Interviewer: The target is the DUF721 domain-containing protein from Candidatus Saccharibacteria bacterium.

Target sequence: MNELSDLLKQRTPQEPPQVAALKAYVKEKYNQAIQVQTNRTHYTIVVPGAALAGRLRTESAQITEHCSLDKKLVIRIGY

Starting minibinder: SSLEEEFKELIKKHKDLEFSDEIFEKLLKRFFKYVSKKNLDAAADVIVDMINEGYYNEKFIKDLVEFAERALAQ

Folding the sequences together gives this model.
């Protein structure tokens, strides 16, 4: 066995469920694919424009509850 | 040397991730150490530890895996 990808599959590392929920929320409500990343203090979602970023910031409490976020949510506009 | 330079460039490519803290830096050093020793079982455990500590970005994880597999092939 000589590939790290195979070893990771054996260990079944998973996308955090909150990451998956964030992607689903934005896709279902706004039909927009987003990138999501995490660190120890927050989730970051990266969106392509200021209008959507503003709407998501307004909904931040709703998103936190719906997606069961255990850290704060940061919205960033990404290129 | 060359492998270390490749790893530094990989980390620089992802510098806009907000991962940098003492715990993350220790995990990176362990990952590189195990890759350098061609111990991919331990390197895989470090990646799992990163995800469990809350450090996740799909593209970054993929790049770490590709780096380690290139290092093994040499």
């Amino acid at each position: 066995m000589n590939e790290l990808s195979d070893l990771l599959k054996q260990r079944t590392p998973q996308e955090p469920p909150q990451v998956a929920a964030l992607k689903a929320y934005v896709k279902e409500k706004y039909n927009q694919a987003i990138q999501v990343q995490t660190n120890r203090t927050h989730y970051t979602i990266v969106v392509p424009g200021a209008a959507l970023a503003g709407r998501l910031r307004t909904e931040s409490a709703q998103i936190t509850e719906h997606c069961s976020l255990d850290k704060k949510l940061v919205i960033r506009i990404g290129y | 040397s060359s492998l270390e330079e490749e790893f530094k460039e990989l980390i620089k490519k992802h510098k806009d991730l907000e991962f940098s803290d003492e715990i993350f830096e220790k995990l990176l050093k362990r990952f590189f150490k195990y890759v350098s020793k061609k111990n991919l079982d331990a390197a895989a455990d470090v990646i799992v530890d990163m995800i469990n500590e809350g450090y996740y970005n799909e593209k970054f994880i993929k790049d770490l895996v590709e780096f380690a597999e290139r290092a093994l092939a040499q």

All structures and outcomes here are computed, and none is confirmed by experiment.

The first round changes the binder's Y to N at position 56 and L to W at position 72. What happens?

Designer: Y56 rests against target E15, P16 and V19 and makes backbone hydrogen bonds to T38, while L72 touches target N2. Predicted affinity falls, and the binder has no reliable placement. Losing the aromatic ring may matter, but the two effects can't be separated.

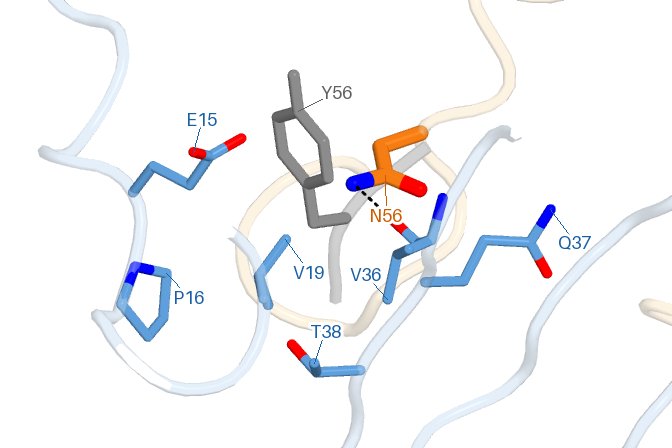
Y to N at position 56 near target E15, P16, V19 and T38, with the old side chain gray, the new one orange and target residues blue. Each close-up shows one of several predicted models, with close polar atoms joined by dashes; the text counts only contacts that most of the models share.

Interviewer: And E to G at position 18?

Designer: E18 hydrogen-bonds to target H42 and, through its backbone, N39. The substitution is expected to hurt. The binding mode becomes uncertain, perhaps because glycine gives up the H42 bond and loosens the loop.

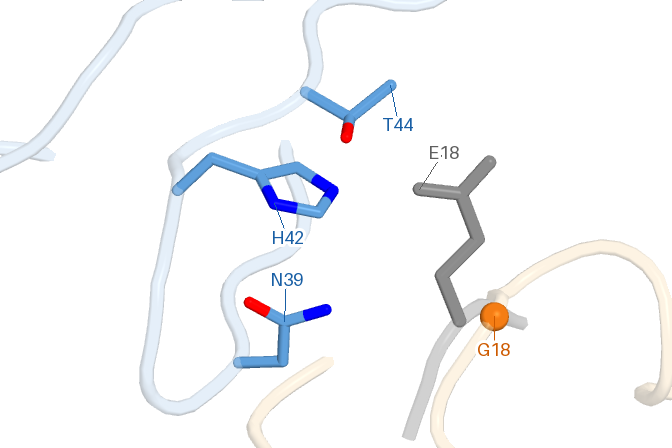
E to G at position 18, near target N39 and H42.

Interviewer: What about Y to Q at position 55 with E to F at position 69?

Designer: Y55 lies against target R40, and E69 hydrogen-bonds to target L4 and S5, close to E3. The pair is computed to be unfavorable, with no dependable structure. Phenylalanine's side chain can't make those bonds, though either change could be responsible.

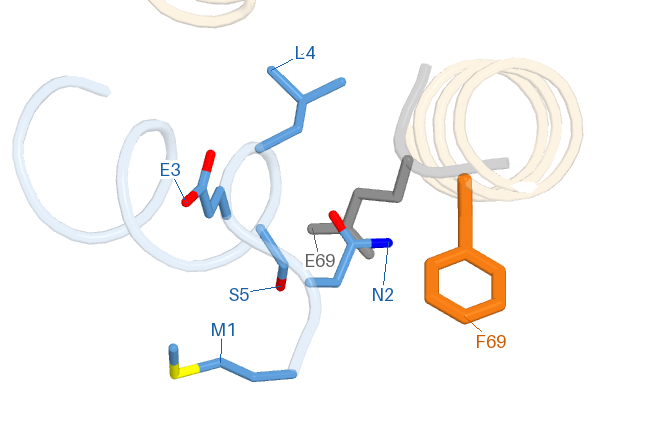
E to F at position 69, near target E3, L4 and S5.

Interviewer: Next is A to G at position 44, G to D at position 54 and Y to H at position 56.

Designer: A44 touches target L8 and R11, G54 makes backbone bonds to target T38 and N39, and Y56 covers the patch around target P16. It is a predicted loss. The new contacts are unresolved, so no single substitution can be blamed.

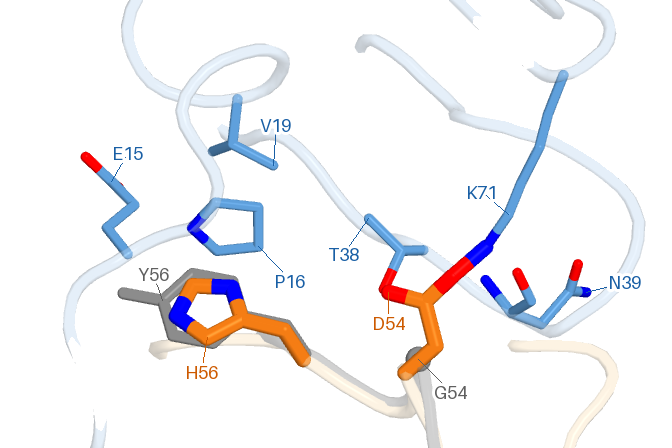
Y to H at position 56 and G to D at position 54, near target P16, V19, T38 and N39.

Interviewer: How does Y to Q at position 55 fare alone?

Designer: This removes the ring beside target R40, and predicted affinity falls. No clear arrangement emerges, but a flat aromatic face probably supports arginine better than glutamine does.

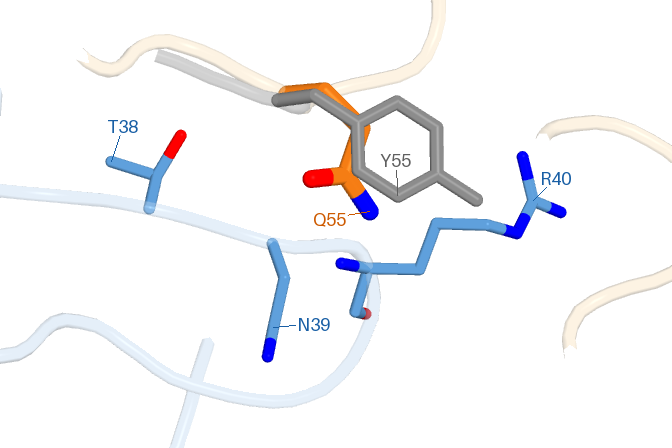
Y to Q at position 55, near target N39 and R40.

Interviewer: And E to R at position 18, A to N at position 44 and D to E at position 45?

Designer: E18 bonds to target N39 and H42, A44 meets target L8 and R11, and D45 forms a salt bridge with that arginine. The modelled interface deteriorates, leaving no trustworthy contacts. Crowding around R11 or the charge reversal could contribute.

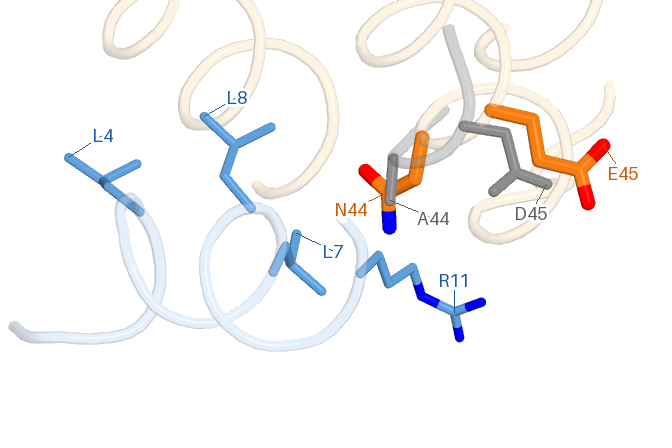
A to N at position 44 and D to E at position 45, near target L8 and R11.

Interviewer: What of L to K at position 17, E to Q at position 18 and L to N at position 40?

Designer: L17 grazes target Q37, E18 has its two bonds, and L40 sits against target L4. Predicted affinity is about level, so the starting design remains the parent sequence. The new residues make faint contact at most, but binder I51 and K59 reach target P13 and Q35, possibly compensating.

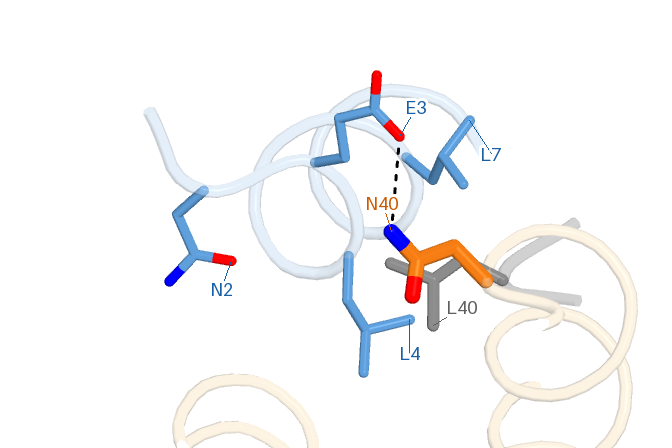
L to N at position 40, near target E3, L4 and L7.

Interviewer: And E to D at position 69?

Designer: E69 bonds to target L4 and S5, near the like charge of E3. The predicted gain is large, and this becomes the parent sequence. D69 keeps the bond to the L4 backbone and nestles against E3 despite the charge. Binder L17, K38 and K59 gain contacts with target Q37, M1 and Q35. The shorter acid may fit the start of the target helix better.

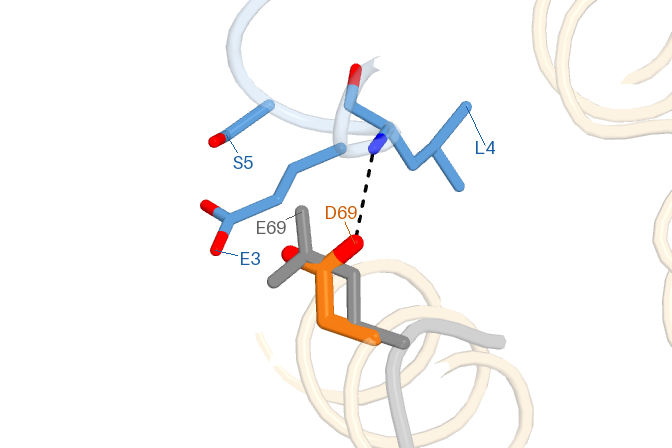
E to D at position 69, near target E3, L4 and S5.

Interviewer: Then I to T at position 51 with D to G at position 69?

Designer: I51 only brushes target Q14, while D69 engages target E3 and L4. The pair is expected to hurt. T51 bonds to the Q14 backbone and touches target P16, but G69 hardly reaches target N2. Losing the aspartate plausibly outweighs those additions.

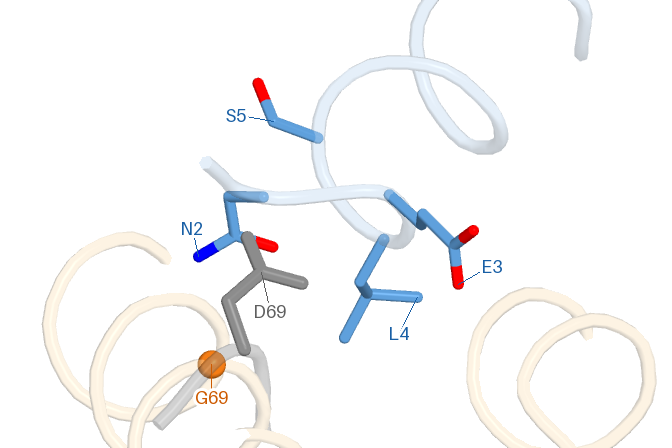
D to G at position 69, near target N2, E3 and L4.

Interviewer: How about E to T at position 18 with A to V at position 44?

Designer: E18 bonds to target N39 and H42, and A44 now sits against target L7 and R11. Predicted affinity falls sharply. T18 loses both bonds, V44 touches target L8 and R11, and binder F31 leaves target L4. Valine's bulk may shift the helices, though its effect isn't isolated.

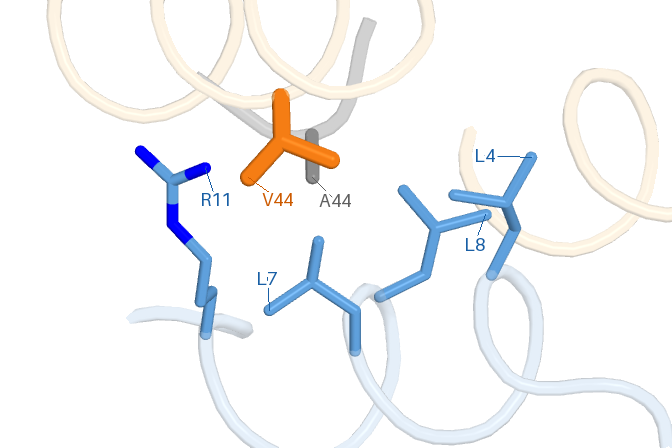
A to V at position 44, near target L7, L8 and R11.

Interviewer: And I to Y at position 23?

Designer: I23 leans on target R40. The change is computed to be strongly unfavorable. Y23 still meets R40, but binder D16, L17 and K38 lose contacts with target R76, Q37 and M1. In this parent sequence, the larger ring may displace the binder.

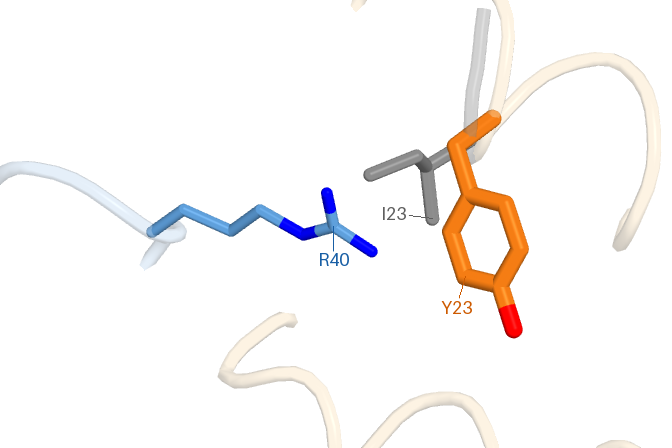
I to Y at position 23, near target R40.

Interviewer: What about E to G at position 18, I to Y at position 23 and F to L at position 60?

Designer: E18 bonds to target N39 and H42, I23 touches target R40, and F60 has no stable target contact. The modelled interface improves, and all three enter the parent sequence. Y23 stays on R40, while G18 and L60 make no lasting contact. Two of these were predicted losses alone, G18 in an earlier parent sequence. Perhaps L60 makes room within the binder, but the contacts don't explain the gain.

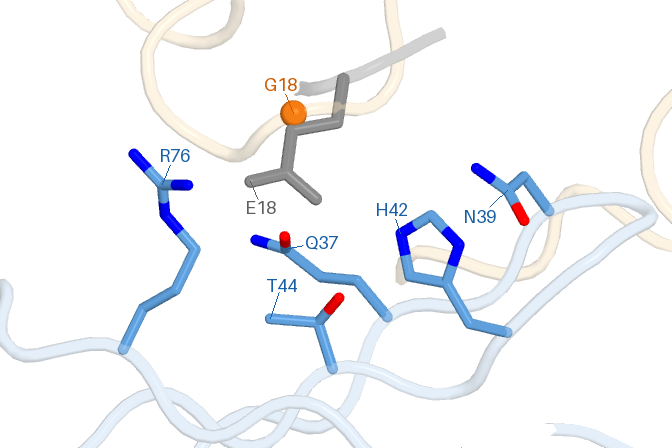
E to G at position 18, near target Q37, N39 and H42.

Interviewer: Next is K to R at position 38, A to P at position 44 and E to Y at position 53.

Designer: K38 and E53 lightly touch target M1 and R40, and A44 lies against target L7 and R11. This is a large predicted loss, without a credible docked structure. Proline probably disrupts the binder's helix, although the other changes may contribute.

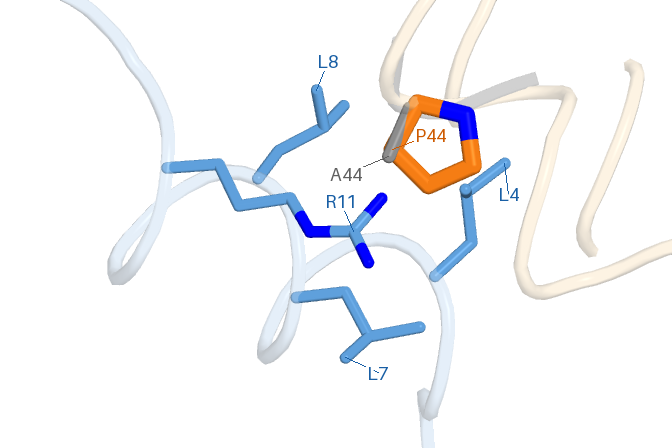
A to P at position 44, near target L7, L8 and R11.

Interviewer: And E to A at position 9 with H to Y at position 14?

Designer: Both sit in the binder's first helix, with no consistent target contact. Predicted affinity rises, and both join the parent sequence. Neither new residue engages the target. Binder G18 and N57 gain hydrogen bonds to target N39 and Q37, while two bonds to target T38 disappear, so the effect seems indirect.

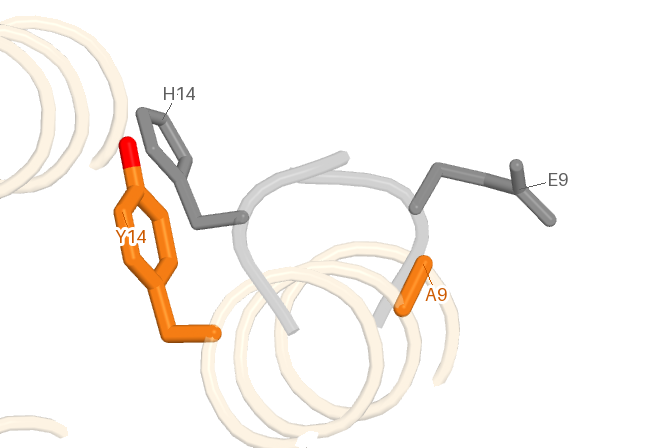
E to A at position 9 and H to Y at position 14, with no target residue close enough to draw.

Interviewer: What about K to Q at position 37 with K to N at position 62?

Designer: Neither lysine holds on to the target. Predicted affinity is essentially unchanged, and the parent sequence stays. The replacements make no stable contact either. Binder L17 gains a bond to target R76, possibly offsetting the salt bridge lost between binder E58 and target K23.

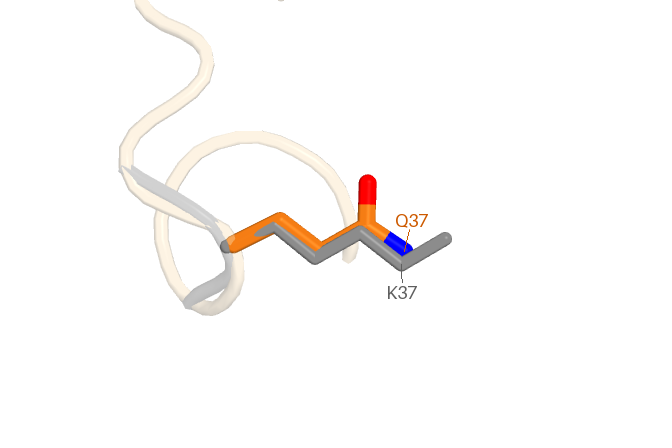
K to Q at position 37, with no target residue close enough to draw.

Interviewer: And K to N at position 62 by itself?

Designer: K62 lacks a regular target partner. The substitution is computed to be neutral and isn't kept. N62 finds no partner either, which is probably why.

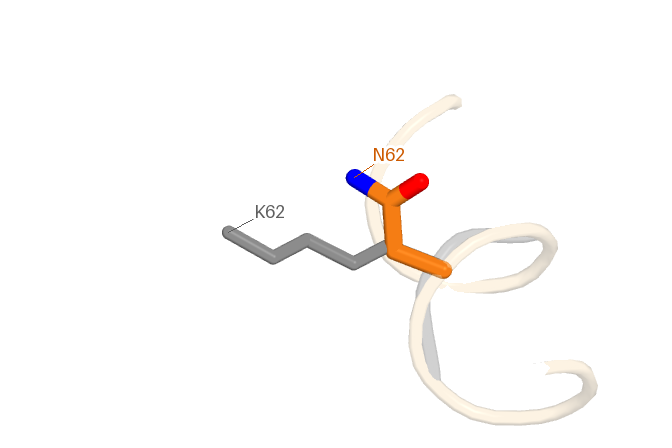
K to N at position 62, with no target residue close enough to draw.

Interviewer: How about L to K at position 40?

Designer: L40 now rests against target E3. The modelled interface deteriorates markedly. K40 forms a salt bridge with E3 and touches target L7, but binder F19, F31 and D41 lose their packing against target N39, L4 and L7. The charge pair apparently fails to repay that loss.

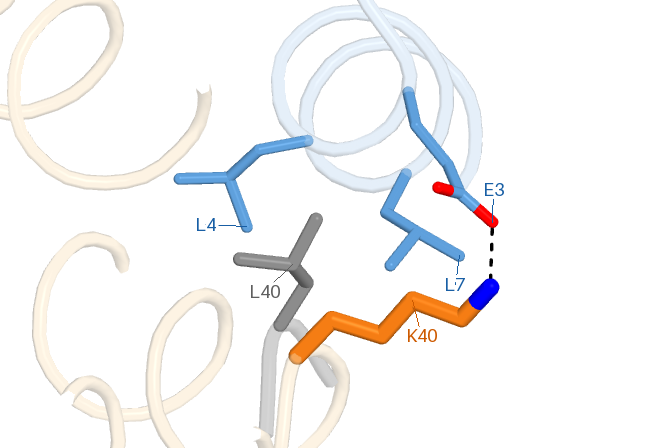
L to K at position 40, near target E3, L4 and L7.

Interviewer: Which design is best overall?

Designer: The one carrying A9, Y14, G18, Y23, L60 and D69, a large predicted gain over the start, with a confidently modelled interface.

Final sequence: SSLEEEFKALIKKYKDLGFSDEYFEKLLKRFFKYVSKKNLDAAADVIVDMINEGYYNEKLIKDLVEFADRALAQ

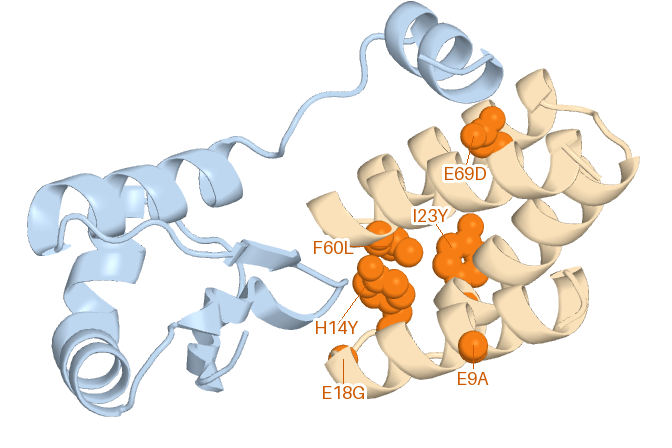
The whole final complex, with the target pale blue, the binder pale orange and side chains that differ from the start as orange spheres.

Interviewer: What does this target want from a binder?

Designer: The predictions favor nonpolar cover for target L4, L7 and L8, supplied by binder F31, A44, I47, V65 and A68, with acidic D41 and D45 pairing with target R11. At binder position 69, short aspartate gives the clearest single gain, although it ends up touching only target N2.

They also favor aromatic rings, with binder Y55 against target R40 and Y56 over target E15, P16 and V19. Binder G54, Y56 and N57 hydrogen-bond along target Q37 to N39, where binder F19 also packs. Y23 is favored only in combination, here with G18 and L60.

In the binder, the predictions argue against lysine at position 40 and glutamine at 55. They also suggest keeping small A44 and aromatic Y56, since every round replacing either is unfavorable, though always alongside other substitutions.